# Shaping a minibinder for a HEAT repeat protein

The target is a HEAT repeat domain-containing protein from Hyphomicrobiales.

Target sequence: MKQAGSAATQVELARRAHVTELFNRAAGQLGDGQLEVRLAAIYVLREIGRDFPDLADPVFELLQAHLRERRSRYEESEPPIDVRAIVETLRMRIAADEPSGEF

Starting binder: MKVDIDVFYLIILVTKQDFKKIVEAGSKDLLKELKTLIRDFMKYKRRFKREMDLEDPEARELLKRFKKLEKAMKKEYEEEKEKEKEKQ

Predicted complex (target, then binder):
């Protein structure tokens, strides 16, 4: 088992472990009582989904699940700002799901 | 990709609200088309209770219509912004 199958491989594994830890922490922060904490978590999750394509679907599912549990908050005519931030994040992911990629 | 149906409905509504805030009532055609899309989506929603599979042809058509409207609304916003700059 070689050490360094490559140094680049070791760095990538450490980076992914760190991102997974960050994802789990942000997921817990989505339910925080403070709006600022929830917003930060949403934006962290947005960046994770952009920078790590294999986590894009987990991020999408997490944010959807969060909205499902908070249905009363988005039935209003003016959804709260954290709900709007999640909606924008989901919309960006859906828009990126192109059937052919033609422009 | 699968999207919770109530979540997709919320996405459409927020997009509509944002468009109305940015563009005065000058683009009644785009707002009417978005209202028609919402009505067609509600018909789809009654048939499928939980998830919208974006690989399903009917769901893809609804998504395609939404993306076209979103693009048109963004273009109109940019055109309104340019007109305001020229009046200044």
């Amino acid at each position: 088992m070689k050490q360094a199958g490559s140094a680049a491989t070791q760095v990538e594994l450490a980076r992914r472990a760190h991102v997974t830890e960050l994802f789990n922490r942000a997921a817990g922060q989505l339910g925080d009582g403070q709006l600022e904490v929830r917003l930060a978590a949403i934006y962290v999750l947005r960046e994770i989904g952009r920078d790590f394509p294999d986590l894009a679907d987990p991020v999408f599912e997490l944010l959807q699940a969060h909205l499902r549990e908070r249905r009363s908050r988005y039935e209003e005519s003016e959804p709260p700002i954290d709900v709007r931030a999640i909606v924008e994040t989901l919309r960006m992911r859906i828009a990126a799901d192109e059937p052919s990629g033609e422009f | 990709m699968k999207v919770d149906i109530d979540v997709f409905y919320l996405i459409i509504l927020v997009t509509k609200q944002d468009f109305k805030k940015i563009v005065e009532a000058g683009s009644k055609d785009l707002l009417k088309e978005l209202k028609t899309l919402i009505r067609d989506f509600m018909k789809y929603k009654r048939r499928f209770k939980r998830e919208m599979d974006l690989e399903d042809p009917e769901a893809r058509e609804l998504l395609k219509r939404f993306k076209k409207l979103e693009k048109a609304m963004k273009k109109e916003y940019e055109e309104e912004k340019e007109k305001e700059k020229e009046k200044q």

Every structure and outcome here comes from computation rather than measurement.

## Step 1: lysine 21 to glutamate

Problem: The starting binder is our first parent. Its Lys21 pairs with target Glu78 but lies near the positive Arg84. Should a glutamate variant outperform it?

Solution: No, they are predicted to perform alike, so the parent stays. Glu21 has no lasting partner; losing both an attraction and a repulsion may balance out.

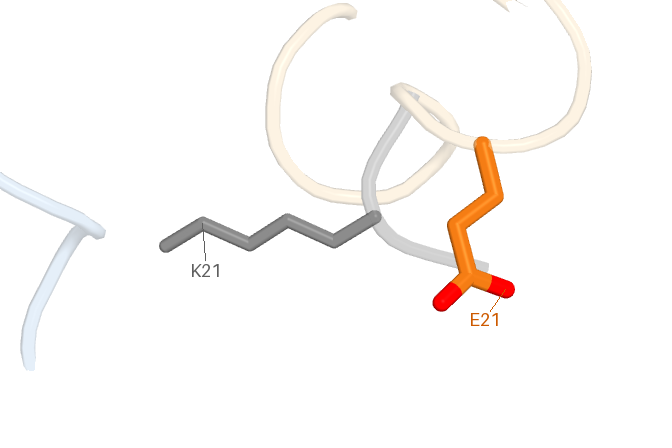
Lysine 21 (gray) to glutamate (orange), with the parent overlaid on the new pose and no target residue (blue elsewhere) near enough to draw. Dashes in these pictures mark polar contacts in a single prediction; the discussion ignores those that don't recur across predictions.

## Step 2: aspartate 6 to alanine, leucine 10 to histidine, leucine 54 to valine, lysine 67 to proline

Problem: Binder Leu10 rests against target Leu67, Tyr74 and Val87; the other three make little contact. Beneficial, detrimental or neutral?

Solution: Detrimental, by prediction, with no reliable bound structure. Histidine may suit the hydrophobic patch poorly, or proline may disrupt the binder's third helix.

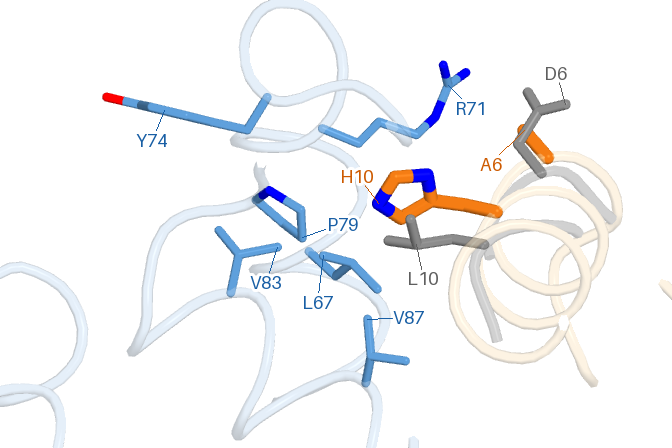
Leucine 10 to histidine and aspartate 6 to alanine, with target Leu67, Tyr74 and Val87.

## Step 3: valine 3 to serine, aspartate 6 to leucine

Problem: Val3, on the binder's strand, meets target Phe60 and Ile94, while Asp6 has no regular partner. Is binding unaffected?

Solution: No, predicted binding drops sharply, and the binder's placement becomes uncertain. A polar serine facing hydrophobic residues is a plausible cause, though not isolated here.

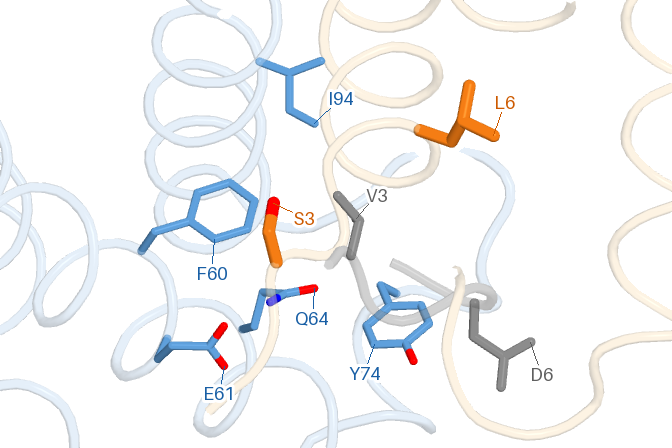
Valine 3 to serine and aspartate 6 to leucine, overlaid on the parent's pose near target Phe60, Tyr74 and Ile94.

## Step 4: valine 7 to threonine, glutamine 17 to lysine, leucine 63 to alanine, glutamate 70 to isoleucine

Problem: Binder Val7 touches target Gln64 and Leu67, Leu63 covers target Ile94, and Glu70 pairs with target Arg91. Gln17 is peripheral. Do these mutations weaken the binder?

Solution: Yes, it is predicted to be far weaker, with no dependable pose. Losses of hydrophobic surface and a salt bridge may add up.

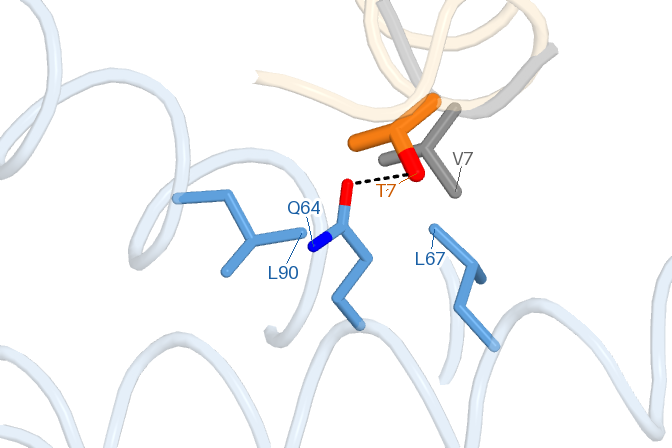
Valine 7 to threonine, with target Gln64, Leu67 and Leu90.

## Step 5: aspartate 18 to glutamate

Problem: Asp18, on the binder's first helix, forms a salt bridge with target Arg84. Does a longer acid outperform it?

Solution: Yes, the variant outperforms in prediction and becomes the parent. Glu18 now lies against Arg84. Binder Val7, Ile11 and Val14 gain target Arg68, Leu90 and Pro79, respectively, although Leu10 leaves target Val87. The extra carbon may let the helix settle better.

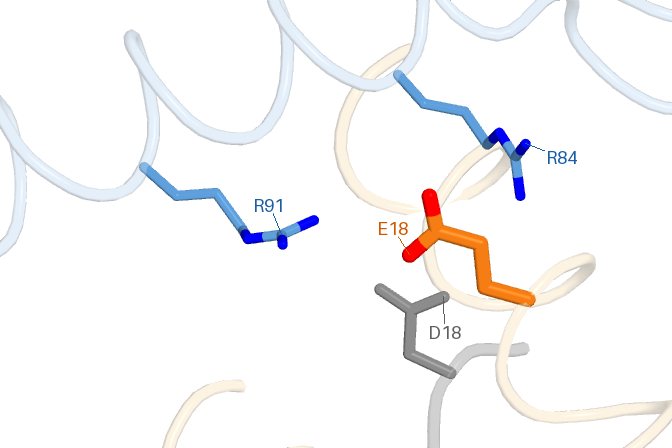
Aspartate 18 to glutamate, with target Arg84 and Arg91.

## Step 6: valine 3 to arginine, aspartate 4 to serine, valine 7 to isoleucine, leucine 10 to tyrosine

Problem: These binder residues cover target Phe60, Ile94, Gln64, Arg68, Arg71 and Tyr74. Which label fits: beneficial, detrimental or neutral?

Solution: Strongly detrimental in the model, which finds no convincing pose. Suspects include a charge at hydrophobic position 3 and removal of Asp4's salt bridge to target Arg68.

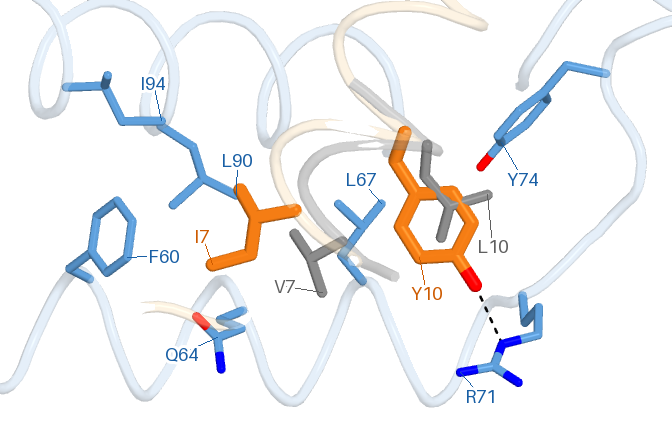
Leucine 10 to tyrosine and valine 7 to isoleucine, with target Gln64, Leu67 and Tyr74.

## Step 7: methionine 1 to tyrosine, valine 7 to threonine, isoleucine 11 to glycine, arginine 60 to glutamine

Problem: Binder Met1 lies across target Phe60, Arg93, Ile94 and Asp97. Val7 meets target Gln64 and Arg68, Ile11 covers target Val87, Leu90 and Arg91, and Arg60 is peripheral. Does binding stay the same?

Solution: No, modelled binding falls steeply and the pose shifts. Tyr1 and Thr7 form hydrogen bonds, but Gly11 hardly reaches the target, and target Ile94 loses packing. The polar contacts apparently cannot replace the hydrophobic ones.

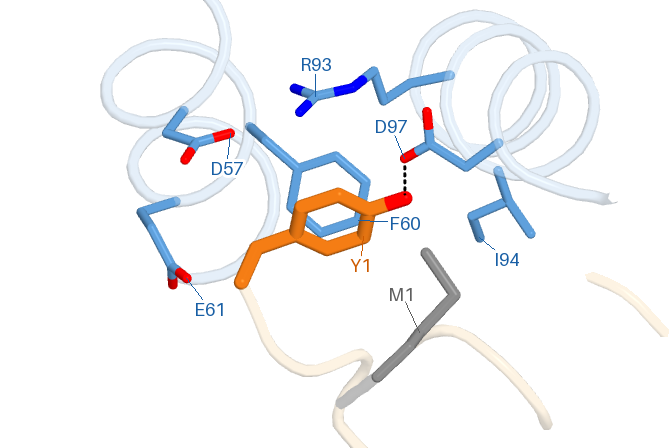
Methionine 1 to tyrosine near target Phe60, Arg93 and Asp97, with the parent overlaid on the new pose.

## Step 8: leucine 13 to lysine

Problem: Leu13, on the binder's first helix, has no persistent target contact. Does lysine make a weaker binder?

Solution: Yes, predicted binding is weaker. Lys13 only grazes target Tyr74 and Glu75, so the contacts do not explain the loss.

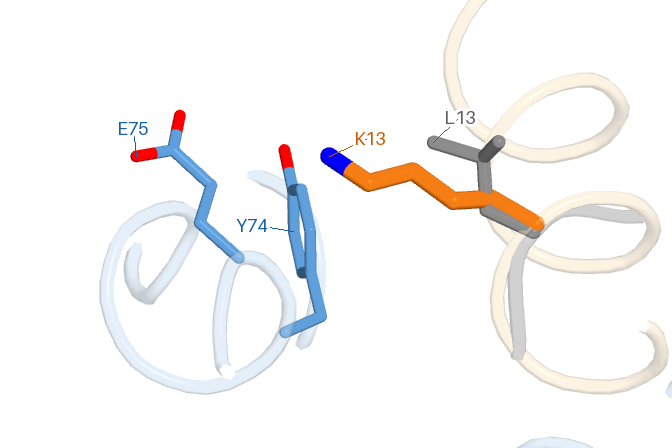
Leucine 13 to lysine, with target Tyr74 and Glu75.

## Step 9: methionine 1 to tyrosine, leucine 10 to asparagine, glutamate 18 to lysine, glutamate 70 to tyrosine

Problem: In order, these binder residues contact the target's Phe60 patch, Arg71 and Tyr74, Arg84, and Arg91. Does the variant outperform the parent?

Solution: No, it is predicted to underperform. Tyr1 and Tyr70 make hydrogen bonds and Lys18 pairs with target Glu88, but Asn10 makes scant contact. Thinner packing and the lost salt bridge to target Arg91 may outweigh the gains.

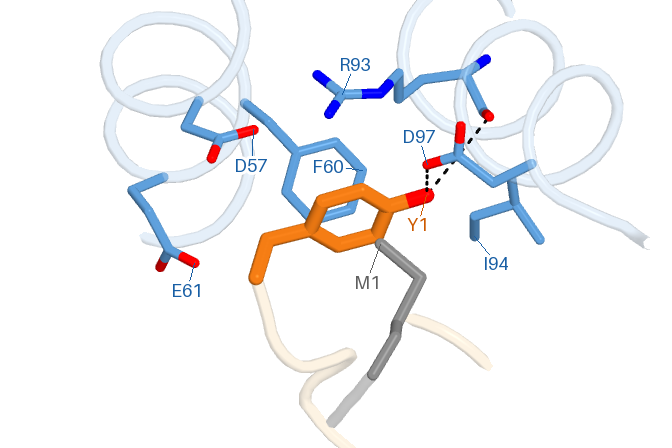
Methionine 1 to tyrosine near target Phe60, Ile94 and Asp97, with the parent overlaid on the new pose.

## Step 10: aspartate 4 to glutamine

Problem: Binder Asp4 has a backbone hydrogen bond to target Gln64 and a salt bridge to Arg68. Is glutamine beneficial, detrimental or neutral?

Solution: Neutral, as computed, and not kept. Gln4 retains the backbone bond and hydrogen-bonds to Arg68, while binder Asp6 takes over the salt bridge, which probably compensates.

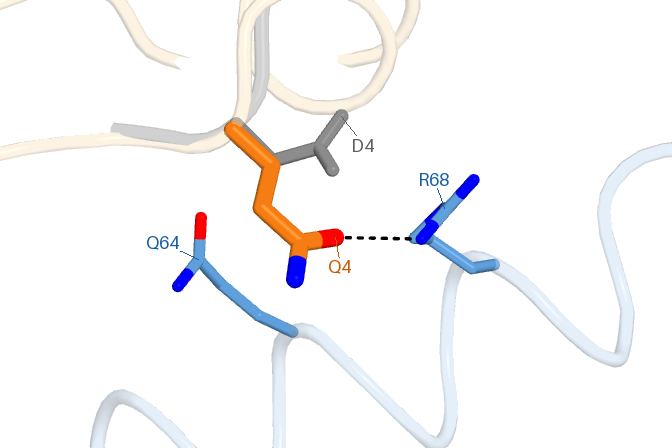
Aspartate 4 to glutamine, with target Gln64 and Arg68.

## Step 11: arginine 60 to glycine

Problem: Arg60, on the binder's third helix, just brushes target Glu98. Does glycine leave binding unaffected?

Solution: Yes, predicted binding is essentially unaffected, and the parent stays. Gly60 has no stable contact, but there seems little to lose.

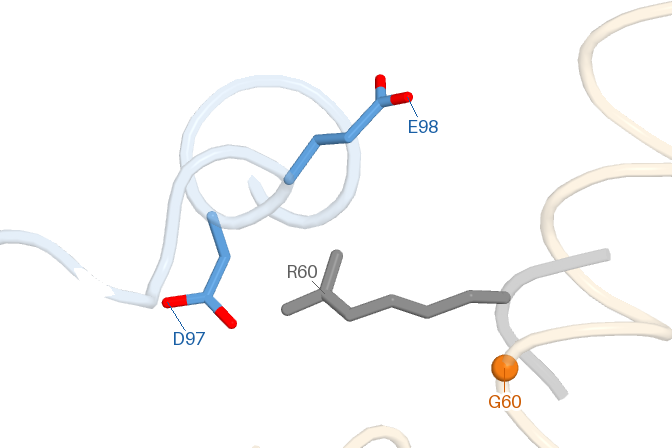
Arginine 60 to glycine, with target Asp97 and Glu98.

## Step 12: methionine 1 to glutamate, valine 7 to isoleucine, lysine 21 to glutamate, leucine 63 to tyrosine

Problem: Binder Met1 and Leu63 share target Ile94, Val7 meets target Gln64 and Arg68, and Lys21 is now unpaired. Is this variant weaker?

Solution: Yes, far weaker in prediction, without a trustworthy pose. Glu1 might repel target Asp97, and Tyr63 might crowd Ile94.

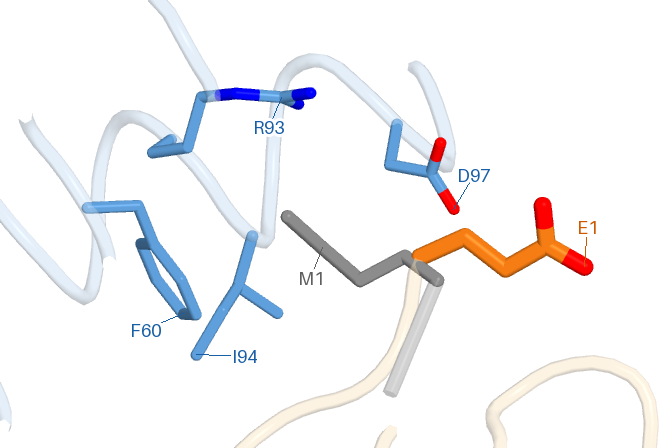
Methionine 1 to glutamate, overlaid on the parent's pose near target Phe60, Ile94 and Asp97.

## Step 13: threonine 15 to glutamine

Problem: Binder Thr15 hydrogen-bonds to target Arg91. Does glutamine outperform it?

Solution: No, it underperforms in the model. The bond survives, but binder Val7 loses target Arg68 and binder Lys21 approaches the like-charged target Arg84. The longer side chain may displace the helix.

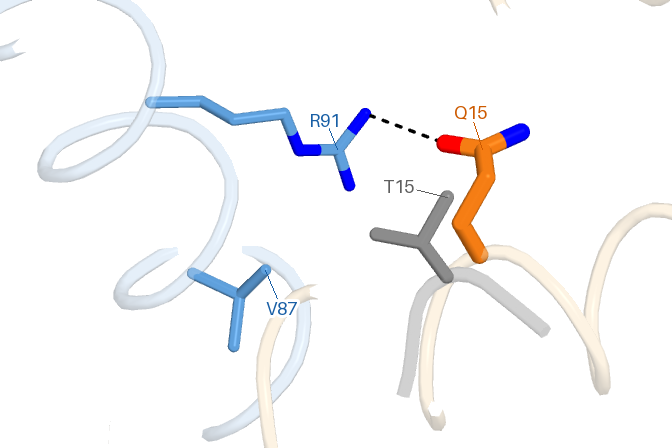
Threonine 15 to glutamine, with target Val87 and Arg91.

## Step 14: valine 3 to threonine

Problem: Binder Val3 sits against target Phe60 and Ile94, and threonine has nearly its shape. Beneficial, detrimental or neutral?

Solution: Severely detrimental, by prediction, leaving no well-defined pose. Only a methyl becomes a hydroxyl, suggesting that this site needs a nonpolar side chain.

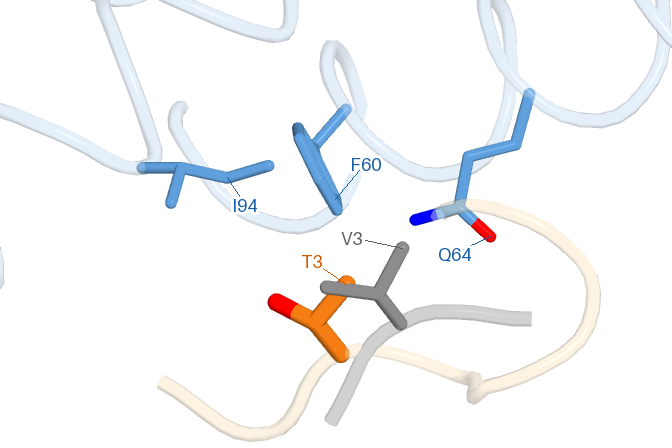
Valine 3 to threonine, with target Phe60, Gln64 and Ile94.

## Step 15: isoleucine 11 to phenylalanine

Problem: Binder Ile11 nestles among target Val87, Leu90 and Arg91. Is binding unaffected by a larger hydrophobic residue?

Solution: No, expected binding drops. Phe11 keeps those neighbours and reaches target Ile94, but binder Phe8 loses Ile94 and Val7 loses target Arg68. The ring is probably too bulky.

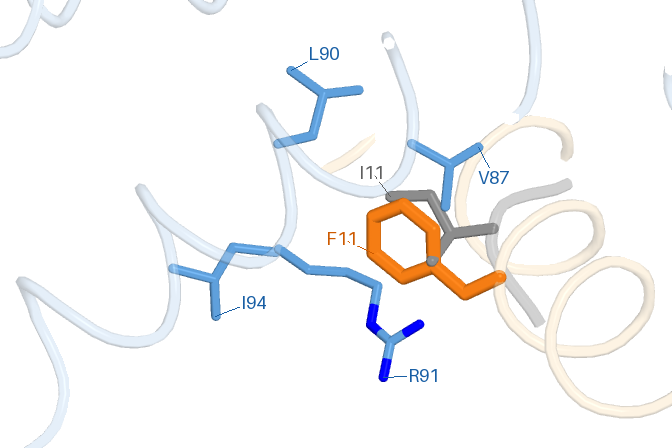
Isoleucine 11 to phenylalanine, with target Val87, Leu90, Arg91 and Ile94.

## Step 16: methionine 1 to lysine, leucine 10 to tyrosine

Problem: Binder Met1 spans target Phe60, Arg93, Ile94 and Asp97, while Leu10 meets target Arg71 and Tyr74. Do these mutations weaken binding?

Solution: Yes, computed binding is much weaker. Tyr10 broadens its contacts, but Lys1 retains only Asp97. Uncovering Phe60 and Ile94 may be responsible, though neither mutation is tested alone.

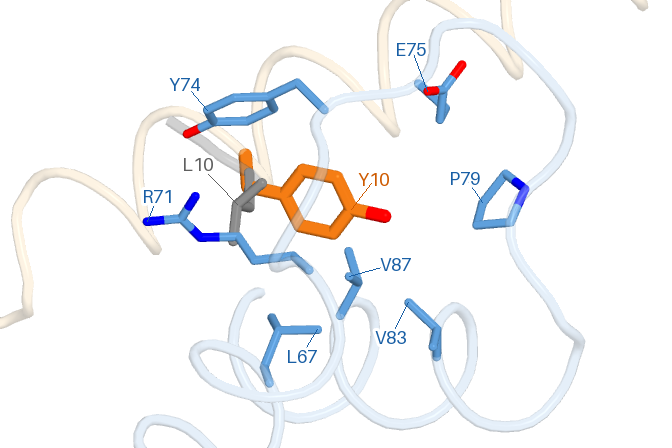
Leucine 10 to tyrosine, with target Leu67, Tyr74, Val83 and Val87.

## Step 17: valine 3 to isoleucine, leucine 10 to isoleucine, leucine 54 to methionine, glutamate 55 to lysine

Problem: Binder Val3 touches target Phe60 and Ile94, Leu10 touches target Arg71 and Tyr74, and loop residues 54 and 55 make little contact. Does the variant outperform the parent?

Solution: Yes, it is predicted to, and becomes the parent. Ile3 keeps its partners and Ile10 adds target Leu67. Binder Lys2 and Lys67 gain hydrogen bonds to target Gln64 and the Ile94 backbone, respectively. Snugger aliphatic packing may help, but no single mutation can take the credit.

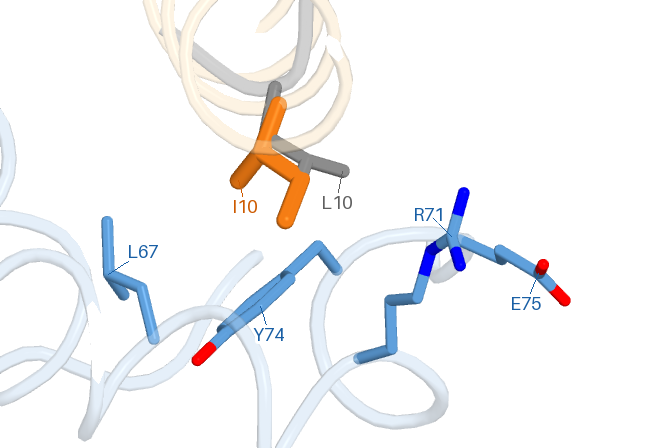
Leucine 10 to isoleucine, with target Leu67, Arg71 and Tyr74.

## Step 18: lysine 64 to glutamate, glutamate 78 to lysine

Problem: Both residues lie on the binder's third helix, without sustained target contact. Is reversing their charges beneficial, detrimental or neutral?

Solution: Beneficial in prediction, and both are kept. Lys78 has no partner and Glu64 lies near the like-charged target Asp97, so the gain seems indirect. It may come from new salt bridges: binder Arg60 with target Asp97, and binder Lys21 with target Glu78.

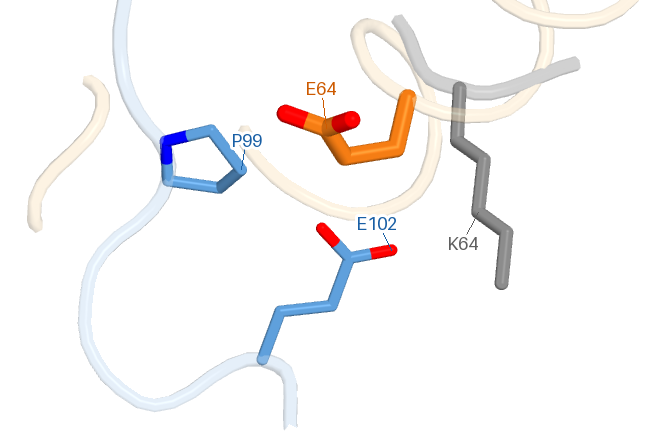
Lysine 64 to glutamate, with target Pro99 and Glu102.

## What this target wants

The best design combines steps 5, 17 and 18 and is predicted to bind far better than the start, with a confidently modelled interface.

Final binder: MKIDIDVFYIIILVTKQEFKKIVEAGSKDLLKELKTLIRDFMKYKRRFKREMDMKDPEARELLERFKKLEKAMKKEYKEEKEKEKEKQ

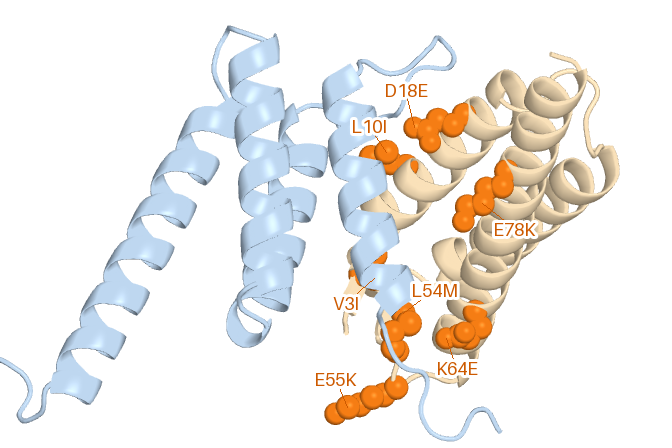
The final complex, with the target pale blue, the binder pale orange and mutated side chains as orange spheres.

The predictions favor nonpolar cover for target Phe60 and Ile94: methionine at binder position 1 and valine or isoleucine at 3, supported by Leu63. Along the binder's first helix, they favor aliphatic residues at 7, 10, 11 and 14.

Around this core, they favor binder Thr15, Glu18 and Glu70, which all end up engaging target Arg91, and backbone hydrogen bonds from positions 2 and 4 to target Gln64. Binder positions 4, 21 and 60 tolerate the single mutations tried, at least in earlier parents.

They argue against polarity at binder position 3, extra bulk at 11 or 15, and lysine at 13. Less certainly, since these come only in combinations, they also argue against charge or a ring at 1 and polar or aromatic residues at 10.